Antibody substitutions against holo-[acyl-carrier-protein] synthase

The target is a bacterial holo-[acyl-carrier-protein] synthase, the enzyme that attaches a phosphopantetheine arm to acyl carrier protein. The site is a largely helical surface that mixes charged and hydrophobic side chains.

Target sequence: MTRAVGIDVVDLDRFKTVVERWGDRLLEKILTPAEIKHCRGKAAALPSMAVRFAAKEAFIKCLNPTQYRLFTWQSVQVVNAETGKPSLKLQGPLADCLAPVRVLVSLSHSDRSAVAVVIFDSQD

Starting antibody Fv: VH: EVQLVESGGGLVQPGGSLRLSCAASGFTVSSSWMSWVRQAPGKGLEWVSVIVKSGKIQYADSVKGRFTISRHNSKNTLYLQMNSLRAEDTAVYYCARYREKGDVWGQGTTVTVSS VL: DIVMTQSPSFLSASVGDRVTITCRASQGGILALAWYQQKPGKAPKLLIYAAMFLESGVPSRFSGSGSGTEFTLTISSLQPEDFATYYCQQLDSDYRFTFGQGTKLEIK

Computed backbone of the complex, before any changes:
């Protein structure tokens, strides 16, 4: 049973401007070390970082107020299978709170935008 | 150590010109976003201009067409050429570096435009 | 241009008080929001970047929040050294910056 759906769209030029202003200190706040390493290994590093930011924003939109109080930017990590398929790995108290919930994610980008959709699903 | 030292302020008549300089040490001006910010006596901060790493430039509407920001890489110096000065341009002018590991500001140079 | 309006413009408070300063934008389109502290005769000091993150060396009693057109700076337990003027600053997509008019915080 679908419990929540979140979507977020990130403008790549705007994201580039924000990253240029604040640099790595911002990236280190919003992305995990593993996400930064993964994105820097890709040809499309900036779009890859932007879609992961979008994924976390979309994830936040799925949270109720009690769950949101447990959220940190480091408690959610986009991980990729060998095929490249993304999923979300949760950490800390938020992971415990959402343990029975299946969290699904899909990511995409164009030359101008990065988009993410997150779905909370449970078996009732 | 990273430092910014502004100079070139002074007293000038309305309609006159001044060139402010910001000497940088401890980093290269072309590697950072560089900005001018001013503060009139007893008033708040007002952004004036920025030049970013790529060389893209922007100005506040209040100074556009009259002021020109530039940098001289071999001298490691940021400039603000101020033309057609008005009384409302009277302020302390700060040079600022915006960088990923911290922002740095100078101590300011005073410009007084009086008729 | 995006106009940033701070509230209040002036605040009198005692050591130990919790204080909140707000900054509201005239329109959307803000990419980055910063909070600065300025003491008389000194250059501004960055406190909060990207609306919510503490700059290195800033005490944890400072915090920032907000998004879109409304942002807040909170000092959870005011200290003697916190009496200063506070400014928000926005960056838009055209590389333009705008400061709020400032909030002067004085000791009661």
């Amino acid at each position: 049973m679908t419990r929540a759906v979140g979507i977020d769209v990130v403008d790549l030029d705007r994201f580039k401007t924000v990253v240029e202003r604040w640099g790595d200190r911002l990236l280190e706040k919003i992305l995990t070390p593993a996400e930064i390493k993964h994105c820097r290994g890709k040809a499309a590093a900036l779009p890859s970082m932007a879609v992961r930011f979008a994924a976390k924003e979309a994830f936040i939109k799925c949270l109720n107020p009690t769950q949101y109080r447990l959220f940190t930017w480091q408690s959610v990590q986009v991980v990729n299978a060998e095929t490249g398929k993304p999923s979300l790995k949760l950490q800390g108290p938020l992971a415990d709170c959402l343990a029975p919930v299946r969290v699904l994610v899909s990511l995409s980008h164009s030359d101008r935008s990065a988009v993410a959709v997150v779905i909370f699903d449970s078996q009732d | 150590e990273v430092q910014l030292v502004e100079s070139g302020g002074g007293l000038v008549q309305p309609g006159g010109s001044l060139r402010l300089s910001c000497a940088a040490s401890g980093f290269t001006v072309s590697s950072s976003w560089m900005s001018w910010v001013r503060q009139a006596p007893g008033k708040g901060l007002e952004w004036v201009s920025v030049i970013v790493k790529s060389g893209k430039i922007q100005y506040a509407d209040s100074v556009k067409g009259r002021f020109t920001i530039s940098r001289h890489n071999s001298k490691n110096t940021l400039y603000l050429q101020m033309n057609s000065l008005r009384a409302e341009d009277t302020a302390v002018y700060y040079c600022a570096r915006y960088r990923e590991k911290g922002d740095v500001w100078g101590q300011g140079t005073t410009v007084t435009v009086s008729s | 241009d995006i106009v940033m309006t701070q509230s209040p413009s002036f605040l009198s408070a005692s050591v130990g008080d919790r204080v909140t300063i707000t900054c509201r934008a005239s329109q959307g389109g803000i990419l980055a929001l910063a909070w600065y502290q300025q003491k008389p005769g000194k250059a501004p000091k960055l406190l909060i970047y990207a609306a919510m993150f503490l700059e290195s060396g800033v005490p944890s009693r400072f915090s920032g929040s907000g998004s879109g057109t409304e942002f807040t700076l909170t000092i959870s337990s005011l200290q003697p050294e916190d009496f200063a003027t506070y400014y928000c600053q926005q960056l838009d997509s055209d590389y333009r910056f705008t400061f709020g008019q400032g909030t002067k915080l004085e000791i009661k």

All structures and binding effects described here are predicted by computation, and none has been measured. Binder residues are labelled VH or VL and numbered sequentially along each chain; unlabelled residues belong to the target. Each mutant is made from, and compared with, the reference, which is the best design so far and initially the starting Fv.

1. Q: VL F53, in CDR-L2, rests against L26, K29, I30 and W73. What does VL F53→Y do? A: The mutant ranks far worse, and no reliable pose emerges. This patch is mostly nonpolar, so the added hydroxyl may be crowded or buried without a hydrogen-bond partner.

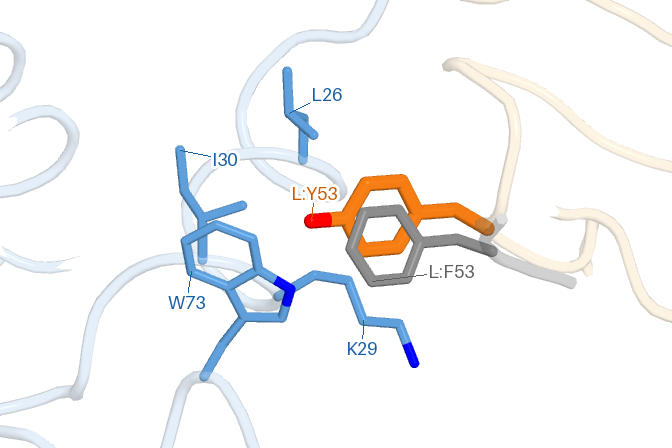
VL F53→Y, laid onto the earlier pose near L26, K29, I30 and W73, with the old side chain gray, the new one orange and target residues blue. In every panel, a dashed line is a polar contact in that particular model; the text counts only contacts that most of the models share.

2. Q: VL E55, also in CDR-L2, forms a salt bridge with R25. How does VL E55→Q fare? A: It ranks worse, and its placement on the target is uncertain. Glutamine keeps the length of glutamate but lacks its charge, which suggests that the attraction to the arginine matters.

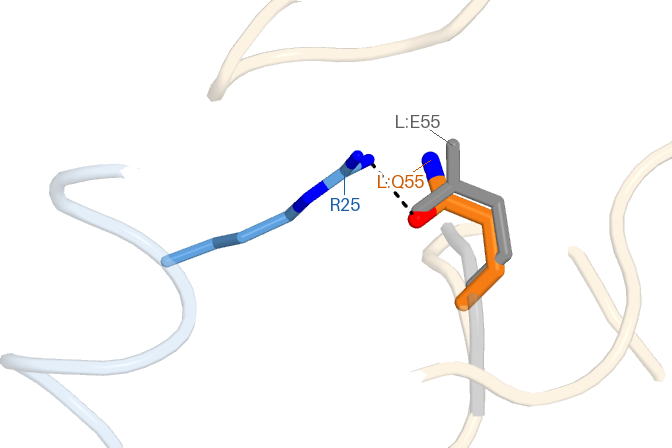
VL E55→Q with target R25.

3. Q: What happens to the design when the same partner of R25 becomes aspartate, in VL E55→D? A: This mutant also ranks worse, again without a dependable pose. Aspartate keeps the charge but is one methylene shorter. Together, the two substitutions suggest that the position needs both charge and reach.

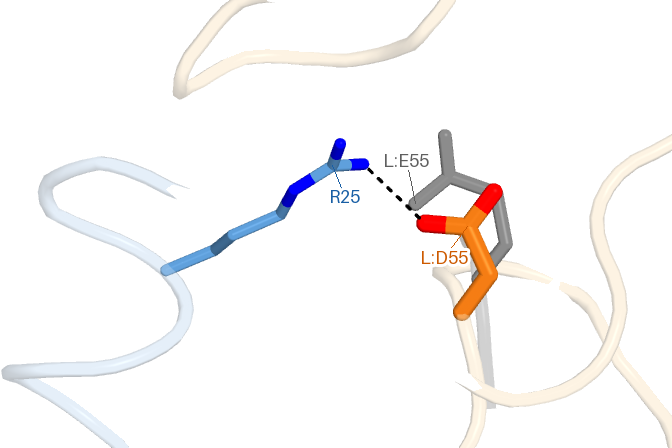
VL E55→D with target R25.

4. Q: The framework residue VL Y49 lies against W22, R25 and L26. What is the effect of VL Y49→F? A: The mutant ranks better and becomes the reference. The ring keeps those neighbours and adds K29. Removing the hydroxyl probably lets it settle more easily among the hydrophobic residues and the aliphatic stems of the arginine and lysine.

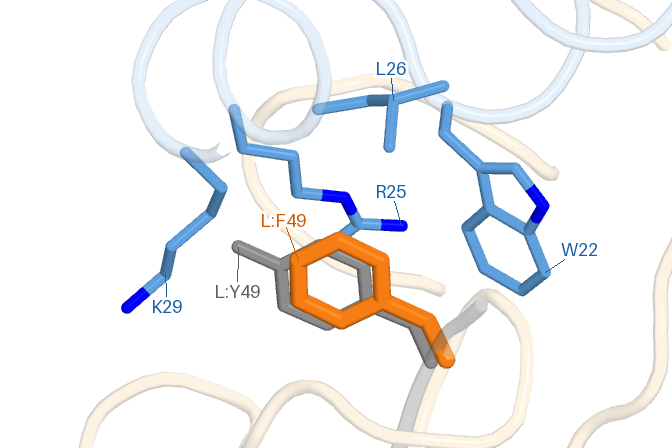
VL Y49→F with target W22, R25, L26 and K29.

5. Q: VL F53 spans L26, K29, I30 and W73. Where does VL F53→V rank? A: Far worse, with no trustworthy pose. Valine is nonpolar but probably too small to cover the patch. Since tyrosine also loses, the position seems to call for a large side chain without a polar tip.

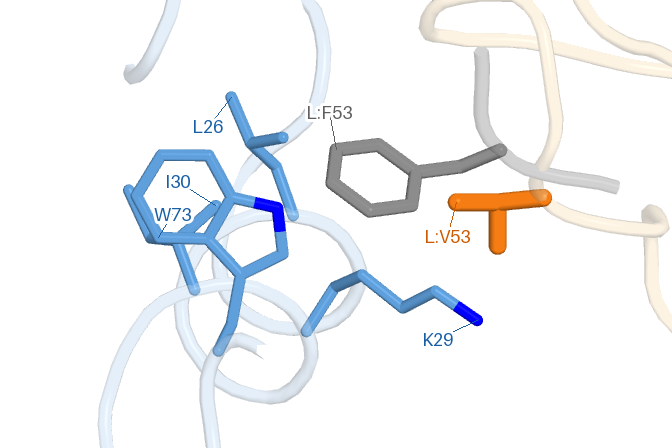
VL F53→V with target L26, K29, I30 and W73.

6. Q: VH D103, in CDR-H3, makes salt bridges with R21 and R25. What follows from VH D103→Q? A: The design ranks far worse and cannot be placed with confidence. A neutral amide cannot form either salt bridge, so the lost charge is the likely cause, although the extra length could contribute.

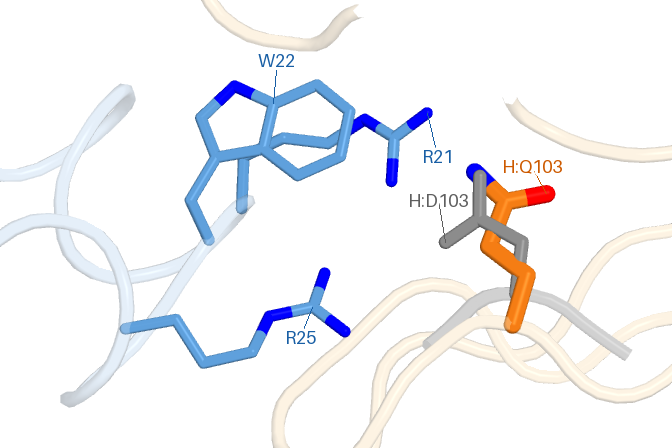
VH D103→Q with target R21, W22 and R25.

7. Q: VL A34, in CDR-L1, sets its methyl group against W22. How does VL A34→L compare? A: It ranks far worse, leaving the pose unresolved. Leucine suits a tryptophan chemically, but there may be too little room here for anything much larger than alanine.

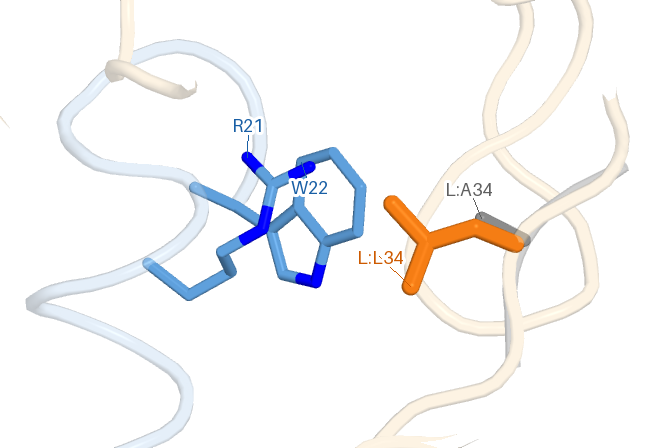
VL A34→L, laid onto the earlier pose near target R21 and W22.

8. Q: VL Y95, in CDR-L3, leans on T17. What does VL Y95→F change? A: The mutant ranks worse. The ring still meets T17, so the contacts do not explain the drop. The hydroxyl may be useful on this polar part of the site, near E20.

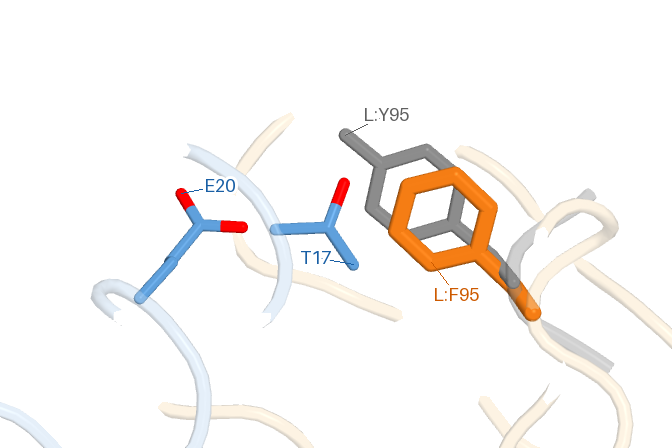
VL Y95→F with target T17 and E20.

9. Q: VH E100, in CDR-H3, touches G23, has a backbone hydrogen bond with R25 and sits near the like charge of D24. What comes of VH E100→M? A: A design that ranks worse. Methionine only grazes W22 and R25, and the G23 contact and hydrogen bond are gone. Those losses apparently outweigh any relief of charge repulsion.

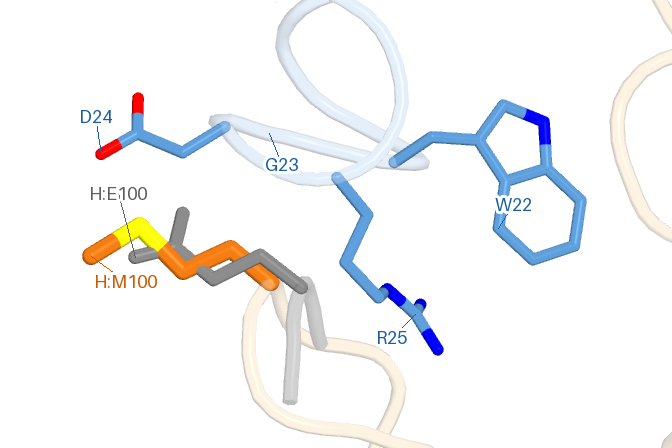
VH E100→M with target W22, G23, D24 and R25.

10. Q: VL D92, in CDR-L3, has no consistent contact with the target. How does VL D92→T rank? A: It ranks far better and becomes the reference, carrying VL Y49→F with it. The threonine itself only brushes R14 and T17. The larger change is at VL L31, which leaves those two residues for F15, L26 and the target's own F53. Threonine may therefore act indirectly, shaping the loops so that this leucine reaches a hydrophobic pocket.

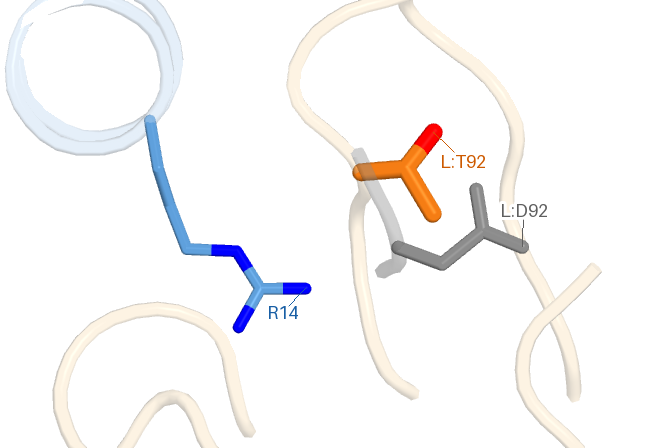
VL D92→T with target R14.

11. Q: VL A34 still contacts W22 in this reference. What is the result of VL A34→Q? A: The mutant ranks far worse. Glutamine touches W22, but VL L31 leaves the pocket and returns to R14 and T17. With both a nonpolar and a polar replacement losing, bulk is the likeliest shared problem.

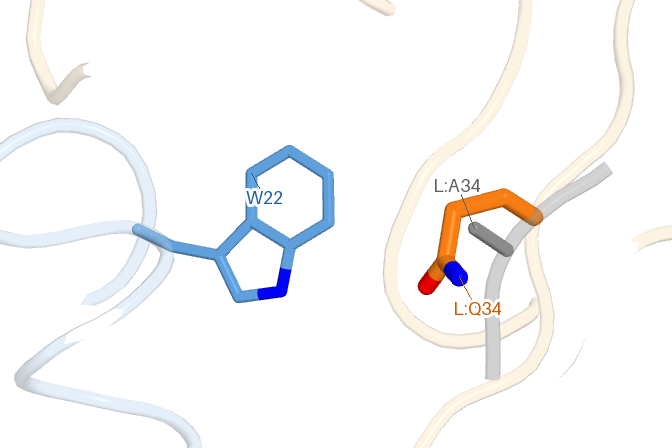
VL A34→Q with target W22.

12. Q: VL Q90, in CDR-L3, makes slight contact with R14. What does VL Q90→P do? A: It ranks far worse. Proline has no lasting target contact, and VL L31 again trades the pocket for R14 and T17. Proline restricts the backbone and removes hydrogen-bonding groups, so it may distort the base of the loop.

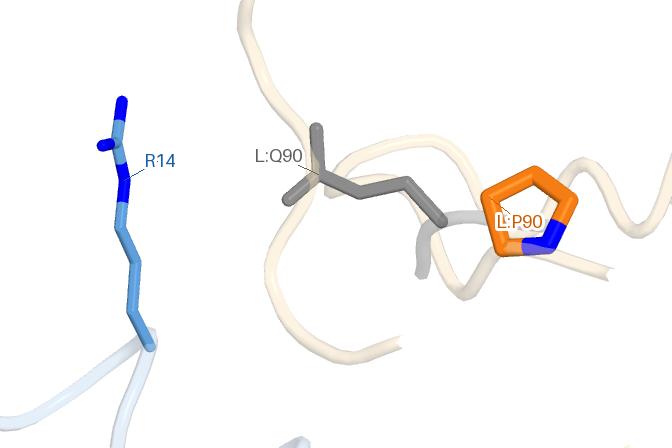
VL Q90→P with target R14.

13. Q: VL L31, in CDR-L1, nestles among F15, V18, L26 and target F53. How does VL L31→V perform? A: The design ranks worse. Valine lies against R14 and T17 instead, and VL S93 loses contact with D13. The shorter side chain probably cannot reach far enough into the pocket to hold the arrangement.

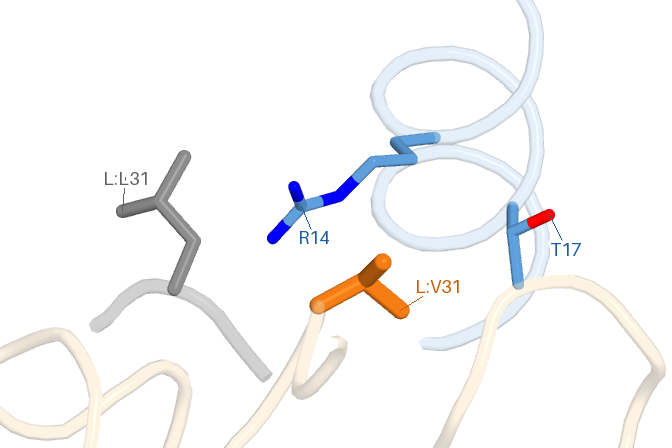
VL L31→V near target R14 and T17, with the old binder laid onto the new pose.

14. Q: VL T92 lightly touches R14 and T17. What is the outcome of VL T92→S? A: This mutant ranks far worse. Serine makes no persistent contact, and VL L31 moves out of the pocket to R14 and T17, where it sat with aspartate at this position. Removing the charge is thus unlikely to explain threonine's advantage by itself; its branched shape probably helps set the loop.

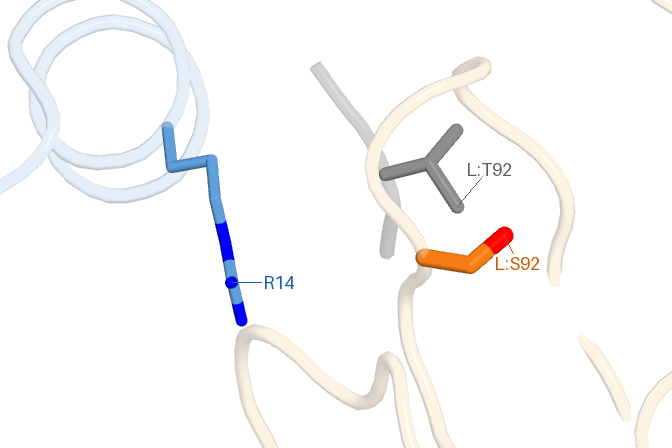
VL T92→S with target R14.

15. Q: VL S93, in CDR-L3, contacts D13 and R14 and has a backbone hydrogen bond with T17. Where does VL S93→D leave the design? A: It ranks worse. Aspartate forms a salt bridge with R14, and VL A32 gains contact with W22, but the D13 contact and T17 hydrogen bond disappear. VL L31 also withdraws from the pocket to R14 and T17. Repulsion from D13 may shift the loop, costing more than the salt bridge returns.

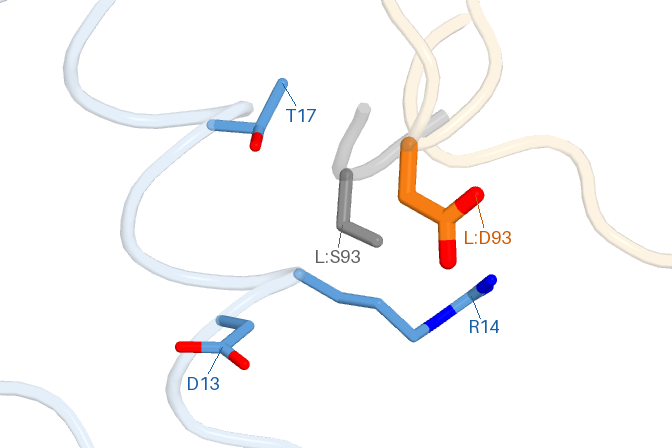
VL S93→D with target D13, R14 and T17.

16. Q: VH Y98, in CDR-H3, lies against R21. How does VH Y98→L fare? A: The mutant ranks better and becomes the reference. Leucine keeps the R21 contact, VH E100 gains contact with W22, and VL Q90 forms a hydrogen bond with R14. Meanwhile, VL A34 parts from W22 and VL F97 from R21. The smaller side chain may allow a modest reseating that suits the interface as a whole.

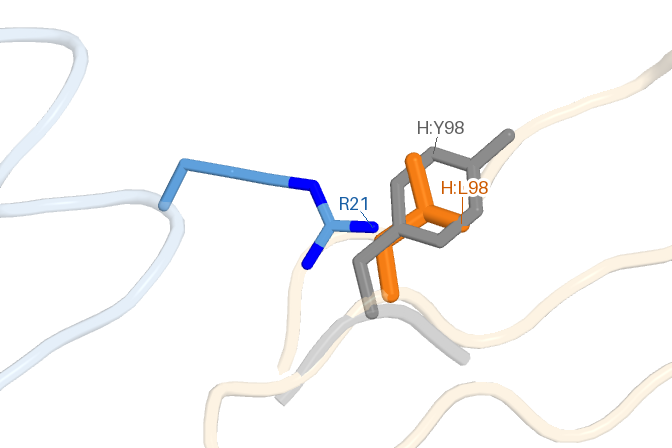
VH Y98→L with target R21.

The best design overall combines VH Y98→L with VL Y49→F/D92→T. It ranks far better than the starting Fv, and its interface is predicted with confidence.

Final sequences: VH: EVQLVESGGGLVQPGGSLRLSCAASGFTVSSSWMSWVRQAPGKGLEWVSVIVKSGKIQYADSVKGRFTISRHNSKNTLYLQMNSLRAEDTAVYYCARLREKGDVWGQGTTVTVSS VL: DIVMTQSPSFLSASVGDRVTITCRASQGGILALAWYQQKPGKAPKLLIFAAMFLESGVPSRFSGSGSGTEFTLTISSLQPEDFATYYCQQLTSDYRFTFGQGTKLEIK

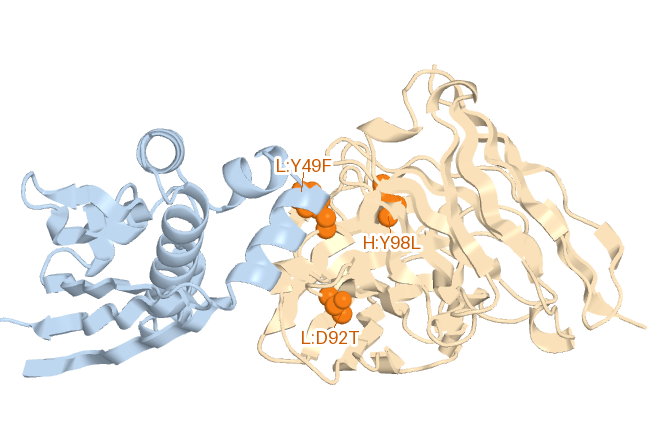
The final complex, with the target pale blue, the binder pale orange and side chains that differ from the start shown as orange spheres.

The predictions favor a binder that covers this target's hydrophobic surface with well-sized nonpolar side chains. Phenylalanine is preferred at VL 49, against W22, R25, L26 and K29, and at VL 53, against L26, K29, I30 and W73. Leucine at VL 31 reaches the pocket around F15, V18, L26 and target F53, apparently helped by threonine at VL 92. Leucine at VH 98 suits the flank of R21.

For the polar surface, the predictions favor glutamate at VL 55 for R25, aspartate at VH 103 for R21, and glutamate at VH 100 beside G23 and D24. In CDR-L3, they favor VL Q90, VL S93 and VL Y95, which in the final model form hydrogen bonds with R14, T17 (through backbone) and E20, respectively.

They argue against hydroxyls on the rings at VL 49 and VL 53, smaller side chains at VL 31, VL 53 and VL 92, added bulk at VL 34, proline at VL 90, and neutralizing or shortening the acids that face R21 and R25. An extra salt bridge, as at VL 93, is not expected to help when it comes with VL L31 leaving its pocket.